# Fitting an antibody to a charged patch on a staphylococcal lipoprotein

A surface crowded with charged and polar side chains is already well served by water. A binder has to repay the cost of displacing that water with well-placed hydrogen bonds, ion pairs and whatever nonpolar packing is available. This site, on a putative lipoprotein from Staphylococcaceae, posed that problem, with acids and bases intermixed across helix, strand and loop.

The target sequence, possibly one domain of the protein: MKKWCVLLLSIMFLLAACGQKYDTEINEVTKLEKADRDNSKKVDRKNSNFYVYEGGNVIVMSYQSLAGGTSIRSHLYKKNETTDKYEEDRNINAKKYMKNNEPDYKEENLKE

The starting antibody Fv: VH: EVTLKESGPALVKPTQTLTLTCTFSGFSLSTSNMAVGWIRQPPGKALEWLANIYSDDDKAYNPSLKNRLTISKDTSKNQVVLTMTNMDPVDTATYYCARTRSSSFDVWGQGTMVTVSS VL: DIQMTQSPSSLSASVGDRVTITCLASEDIISYLAWYQQKPGKAPKLLIMAASVLQSGVPSRFSGSGSGTDYTLTISSLQPEDFATYYCQQTFFKNRTFGGGTKVEIK

Co-folded model of the target and the binder:
Amino acid sequence: MKKWCVLLLSIMFLLAACGQKYDTEINEVTKLEKADRDNSKKVDRKNSNFYVYEGGNVIVMSYQSLAGGTSIRSHLYKKNETTDKYEEDRNINAKKYMKNNEPDYKEENLKE
Amino acid sequence: EVTLKESGPALVKPTQTLTLTCTFSGFSLSTSNMAVGWIRQPPGKALEWLANIYSDDDKAYNPSLKNRLTISKDTSKNQVVLTMTNMDPVDTATYYCARTRSSSFDVWGQGTMVTVSS
Amino acid sequence: DIQMTQSPSSLSASVGDRVTITCLASEDIISYLAWYQQKPGKAPKLLIMAASVLQSGVPSRFSGSGSGTDYTLTISSLQPEDFATYYCQQTFFKNRTFGGGTKVEIK
């Protein structure tokens, strides 16, 4: 009982200490995608998956298509080395990139 | 070296359709993460953004002019074409094409003056 | 639609003066802002991107600052070749809105 309670507290502490990894970066990418979709209220962090690669240099945001289908749209953002701002890379197929690369971090909010 | 050049008529009559061509070199819209846009400037007035076209054929238009504008590209010719319908004397301006890099227009054409009058 | 309000619309200053131009966005653009210089009869030239990042070849007397909705272009010591009109542009929304411009005249 006491060892199990200590284990639970350690897990909760680790989640609190590490729970904001890439938070700023994910928020920036979310704002960019939302702005690209005319500030659509359906484009938000809580309804999207995020996959972070290359220590934050690449982020893929995935969310359900707004066009009335059930397909998942994926958009790839790269951090510009000169400005440290993200921008969408439209020449990289995001789904192919995800198949060929392992993420450093992921946040999955889409319901299966 | 990256260059862009605008071409089209210098004079257009009211109600006619304007067609402008941007011919560029030194980059490709099919294999780069770039866009080409159009900006106009009436004499003595501010810059006004008109439209962008991206390498993946996505397009964006100035909302106040959206129903009058069409942008397209021919990547094999390194050309971008802007069509603007129902021209009016208030549309008299210098029209520029420019390339976006990192969301900013880093290389501009010299511009072409288009006068709309009877 | 996002509006970009630039002030002043014009100013006159002496060589060596510090000049400040402001650009106000009607919505938060999270530092996605560019500054351009345009001389009479010429196409605009990009000076600054991402609010504060100078383009290669731009003199160090030019600087950009700001965040959120409030942005500033500063010329620390005005030179005769800085006579021009300056434009801000938001680069956050698809509608790439320009400010109204600031004409800088050298006394």

All structures and outcomes described here were predicted by a model, and none was measured in an experiment. Binder residues are marked HC for the heavy chain or LC for the light chain, and unmarked residues belong to the target. Numbering runs sequentially along each chain rather than following an antibody scheme.

At the start, the light chain lay against helical residues from E28 to D36 and reached across to T83 and K85, while the heavy chain gathered mostly around the loop bearing R90. Each variant was compared with its parent, the best design up to that point.

## HC N33->H / LC Y32->I

This pair of changes was predicted to destabilize the complex severely. In the parent, HC N33 in CDR-H1 hydrogen-bonded to the backbone of E88 and R90 and rested against D89. LC Y32 in CDR-L1 nestled among E28, L32 and K85, with hydrogen bonds to E28 and the Y86 backbone.

The variant could not be placed reliably on the target. Disturbing two polar anchors was a plausible cause, but the blame could not be divided between them.

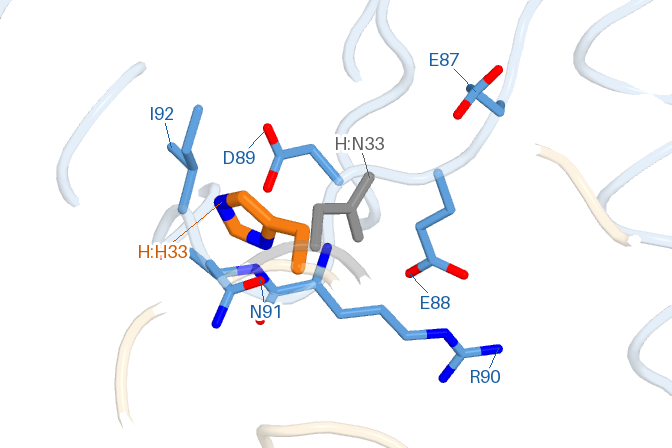
HC N33->H overlaid on the parent's pose near E87 through I92, with the old side chain in gray, the new one in orange and target residues in blue. Throughout, dashed lines are the polar contacts of just the one model drawn; some don't hold up in repeat predictions, and the text doesn't count them.

## HC Y54->D

Aspartate at this CDR-H2 position came out far behind in the prediction. The tyrosine had lain against R90, and without it the binding pose became uncertain. An acid might seem a natural partner for arginine, but HC D56 and HC D58 already formed salt bridges there. A third acid probably crowded the loop with negative charge while removing a broad aromatic surface.

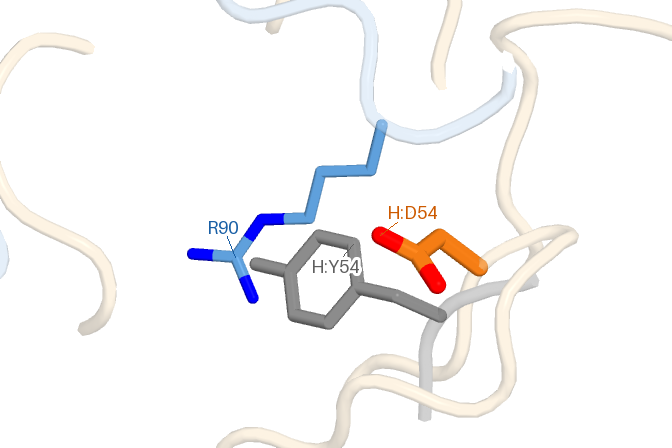
HC Y54->D beside target R90.

## LC K94->N

The variant was predicted to bind more weakly. LC K94 in CDR-L3 had leaned on D36, whereas asparagine only grazed D36 and D38. A long, positive side chain likely suited this acidic corner better than a short, neutral one.

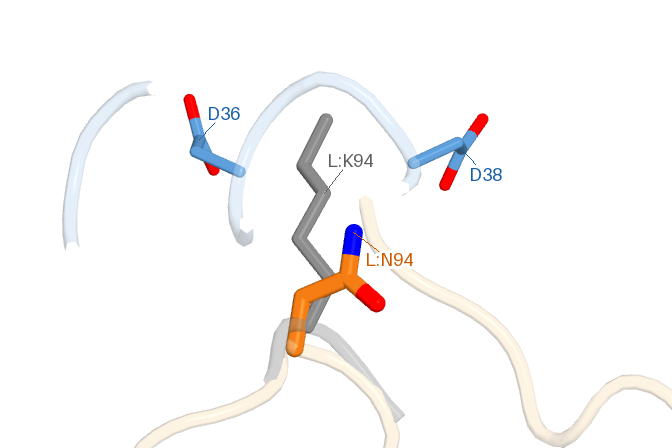
LC K94->N with target D36 and D38.

## HC S102->Y / LC V53->L

Together, these changes were expected to hurt. In CDR-H3, tyrosine pressed against N80 but gave up the serine's hydrogen bond to it. In CDR-L2, leucine kept the valine's contact with T83 and also reached T82. The extra packing may not have repaid the lost bond, though neither change was tried alone.

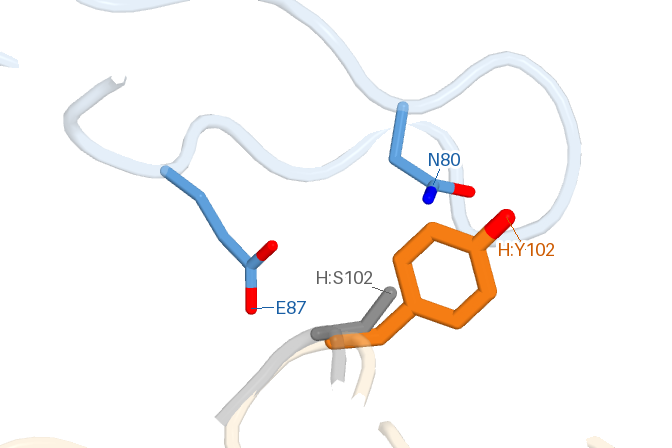
HC S102->Y near target N80 and E87.

## LC I30->L

Predicted binding was essentially unchanged, and the starting design remained the parent. Both isomers sat against K31 from CDR-L1, and both made a hydrogen bond to K85 through their own backbone. The branching of the side chain seemed to matter little.

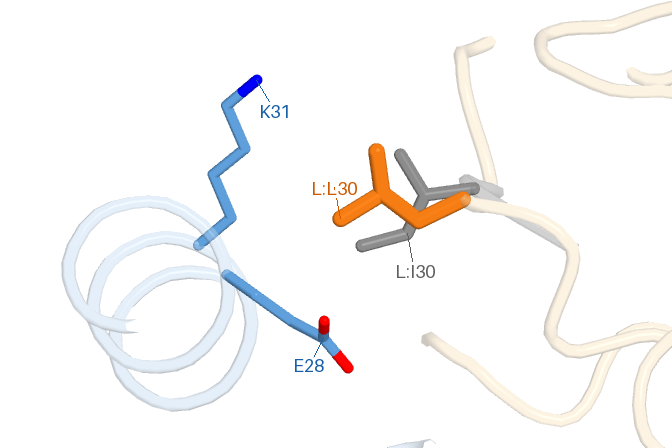
LC I30->L alongside target E28 and K31.

## HC S102->N

This change was predicted to stabilize the complex, and the variant became the parent. Asparagine preserved the hydrogen bond to N80 and added packing against it, where the earlier tyrosine had offered packing alone.

Elsewhere, HC S103 gained a hydrogen bond to E87 and LC K94 a salt bridge to D36, while LC V53 lost touch with T83. The benefit may therefore have been spread over several positions.

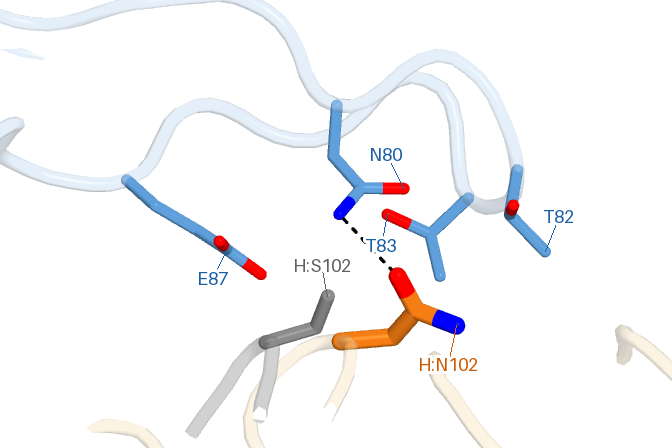
HC S102->N among target N80, T82, T83 and E87.

## LC S31->G

Glycine came out level with the parent in the prediction and was not kept. The CDR-L1 serine had only brushed K85, and glycine did the same, suggesting that the hydroxyl contributed little.

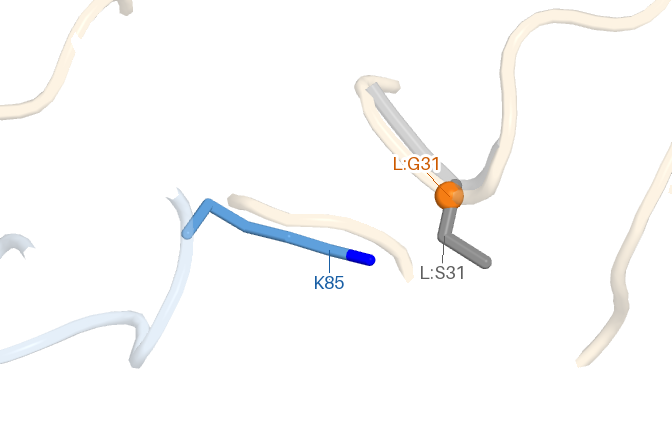
LC S31->G next to target K85.

## HC D56->N

The variant was predicted to bind more tightly, so this CDR-H2 change was carried forward alongside HC S102->N. In the parent, HC D56 lay against R90 but no longer made the salt bridge seen at the start. Asparagine kept that packing, and the bridge between LC K94 and D36 disappeared.

These contacts did not explain the gain. One possibility is that a neutral amide cost less to shield from water and eased repulsion with nearby HC D58.

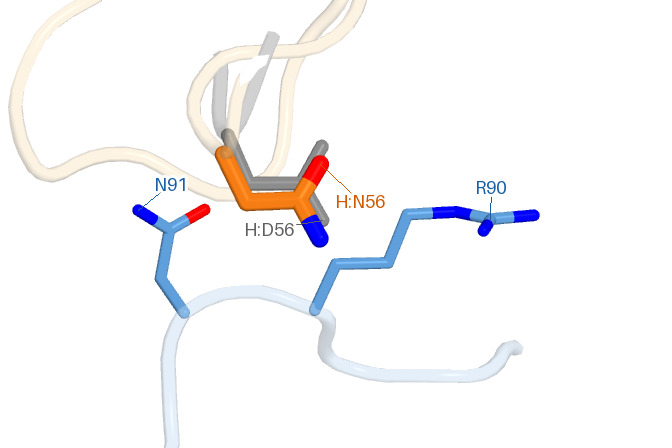
HC D56->N with target R90 and N91.

## HC N33->E

With glutamate here, the design was expected to be a much weaker binder. The asparagine's hydrogen bonds to the E88 and R90 backbone vanished, along with its packing against D89, and glutamate found no lasting contact. An amide can donate hydrogen bonds to backbone carbonyls, which a carboxylate cannot do. The added length and negative charge probably also fitted poorly beside the acidic run of E87, E88 and D89.

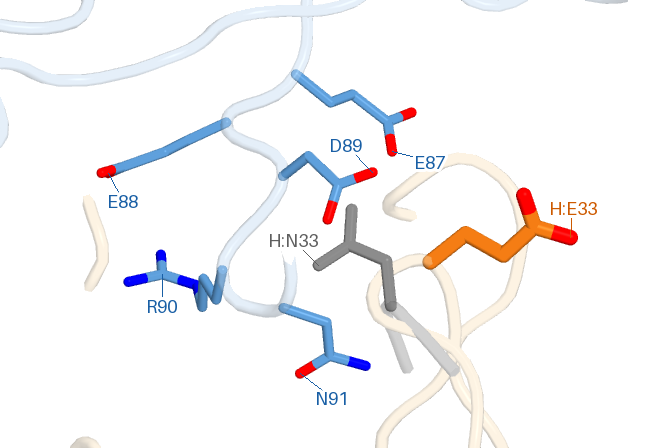
HC N33->E by the target segment from E87 to N91.

## HC S32->L / LC Y32->H

This combination fell far behind the parent in the prediction. HC position 32, in CDR-H1, only skimmed N91 as either serine or leucine. On the light chain, histidine still touched L32 and K85 but lost the tyrosine's packing against E28 and its hydrogen bonds to E28 and the Y86 backbone.

A new bond from HC N56 to the R90 backbone did not compensate. The contacts pointed toward the missing tyrosine, although the paired changes left that unproven.

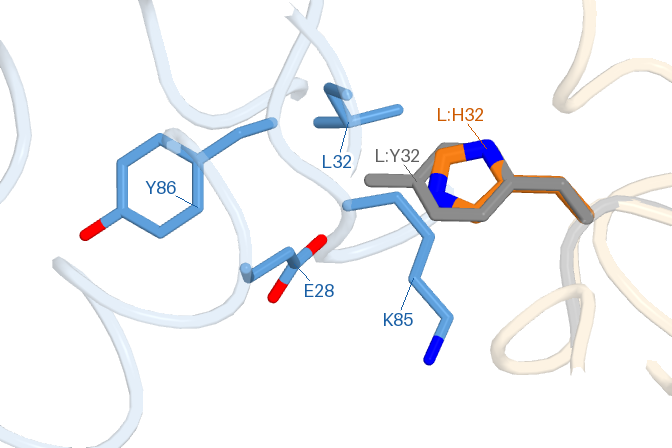
LC Y32->H amid target E28, L32, K85 and Y86.

## LC F93->L

Leucine at this CDR-L3 position was predicted to destabilize the complex greatly. It touched A35 just as phenylalanine had, but the surroundings shifted. LC E27 lost a hydrogen bond to N39, and LC K94 regained its salt bridge with D36 while coming close to the like-charged R90. The aromatic ring may have helped hold the neighboring loops in position, though the contacts only partly accounted for so large a drop.

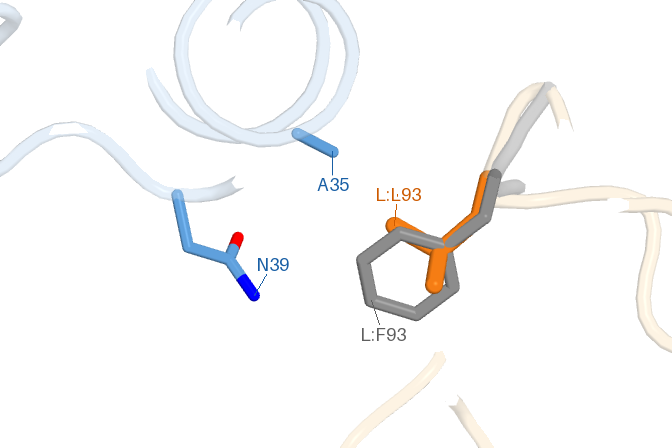
LC F93->L near target A35 and N39.

## LC I30->L, on the updated parent

The swap again made no appreciable difference to predicted binding, and isoleucine stayed. Packing against K31 and the backbone hydrogen bond to K85 both persisted, as they had before the heavy chain changed.

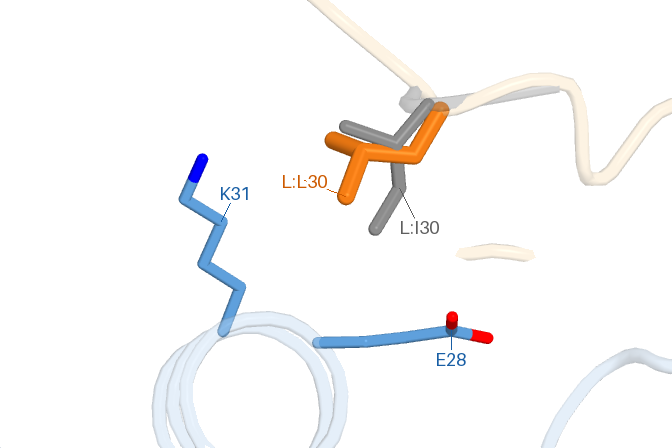
LC I30->L with target E28 and K31.

## HC N102->S / HC S103->R

This variant came out ahead in the prediction and became the parent. HC position 102 returned to serine, keeping the hydrogen bond to N80 but giving up the extra packing. Next door in CDR-H3, HC S103 had by now only a marginal contact with E87, whereas arginine settled against it.

Arginine's reach and positive charge plausibly suited that glutamate, although no salt bridge appeared. Since asparagine had earlier outranked serine at HC 102, arginine was the likelier source of the gain, but it was never tried alone.

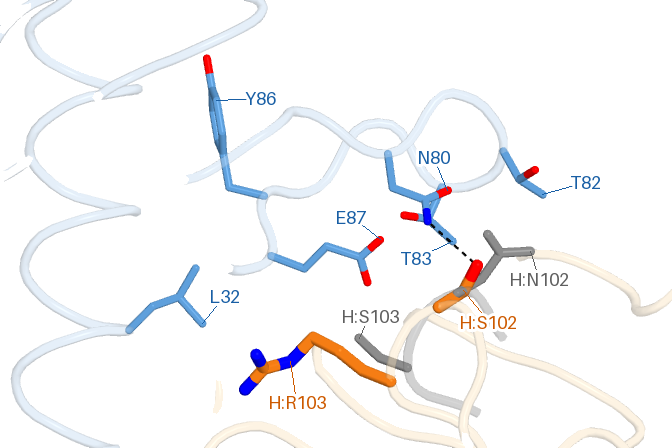
HC N102->S / HC S103->R with nearby target residues, including N80, Y86 and E87.

## LC A50->N

This CDR-L2 change was expected to hurt binding. Asparagine retained the alanine's contacts with T83 and K85 and added a hydrogen bond to T83, while LC V53 returned to that same threonine. The contacts alone gave no reason for the decline. Burying a larger, polar group may have cost more than the new bond repaid.

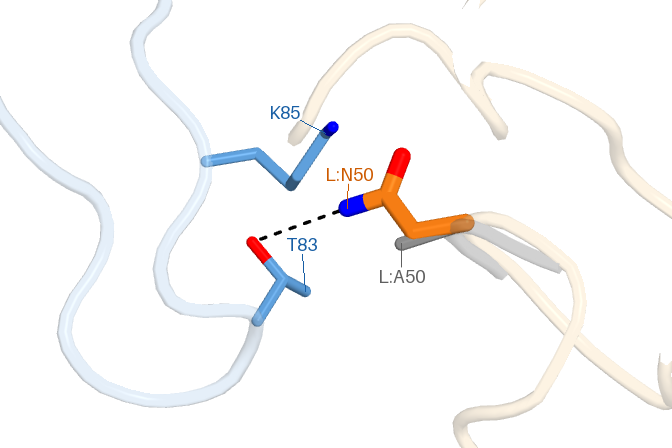
LC A50->N beside target T83 and K85.

## HC S55->G

The prediction placed this variant about even with the parent, which was retained. Serine in CDR-H2 had hydrogen-bonded to N91, while glycine made no consistent contact. That bond was apparently worth little, perhaps because water could replace it.

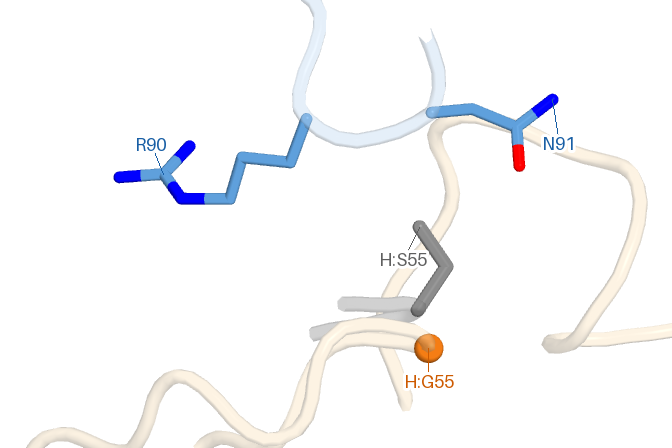
HC S55->G near target R90 and N91.

## LC S31->V

The valine variant was expected to be a weaker binder and was set aside. It made fuller contact with K85 than serine had, and framework residue LC M49 picked up T82. However, LC I30 lost both its packing against K31 and its backbone hydrogen bond to K85. Given that glycine had been tolerated here, the branched side chain probably nudged CDR-L1 out of place.

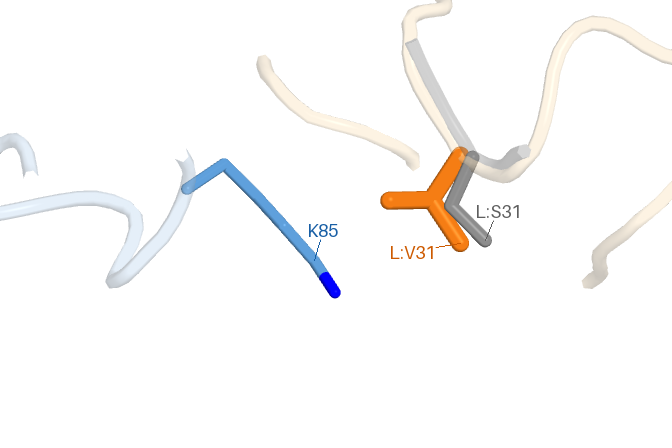
LC S31->V alongside target K85.

## The resulting design

The best design overall was the HC N102->S / HC S103->R variant: VH: EVTLKESGPALVKPTQTLTLTCTFSGFSLSTSNMAVGWIRQPPGKALEWLANIYSNDDKAYNPSLKNRLTISKDTSKNQVVLTMTNMDPVDTATYYCARTRSRSFDVWGQGTMVTVSS VL: DIQMTQSPSSLSASVGDRVTITCLASEDIISYLAWYQQKPGKAPKLLIMAASVLQSGVPSRFSGSGSGTDYTLTISSLQPEDFATYYCQQTFFKNRTFGGGTKVEIK

Because HC 102 had reverted to serine, it differed from the start only by HC D56->N / HC S103->R. It came out far ahead of the starting design in the prediction, and its interface was modelled with confidence.

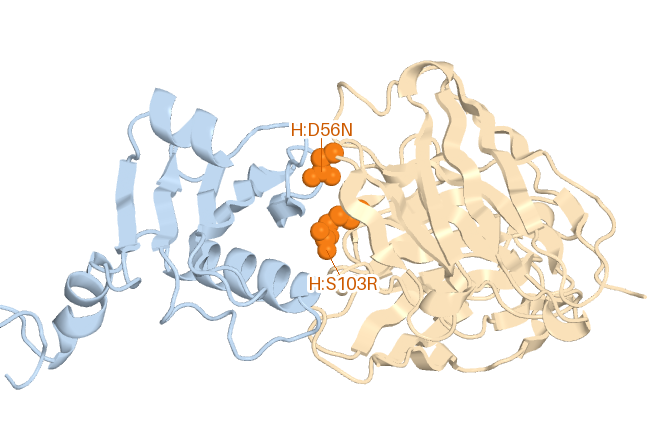
The whole final complex, with the target in pale blue, the binder in pale orange and the side chains from HC D56->N / HC S103->R as orange spheres.

## What this target wants from a binder

The predictions favored a precise polar anchor on each chain: an amide at HC 33 to meet the backbone of E88 and R90, and probably a tyrosine at LC 32 to link E28 with Y86, though that residue was only changed in pairs. They also strongly favored keeping the aromatic rings of HC Y54 against R90 and LC F93 against A35.

Around that core, the preferred design placed long, positive side chains near acids, with LC K94 by D36 and D38 and HC R103 on E87. Beside R90, it had a neutral amide at HC 56 and left the salt bridge to HC D58. HC 102 appeared to suit a modest polar side chain able to bond with N80, while LC 30 accepted leucine and HC 55 accepted glycine.

The predictions argued against acids at HC 33 or HC 54, and against enlarging the small residues at LC 31 and LC 50. At those two light-chain positions, a new contact came with weaker predicted binding, so any added interaction needs weighing against what it buries or displaces.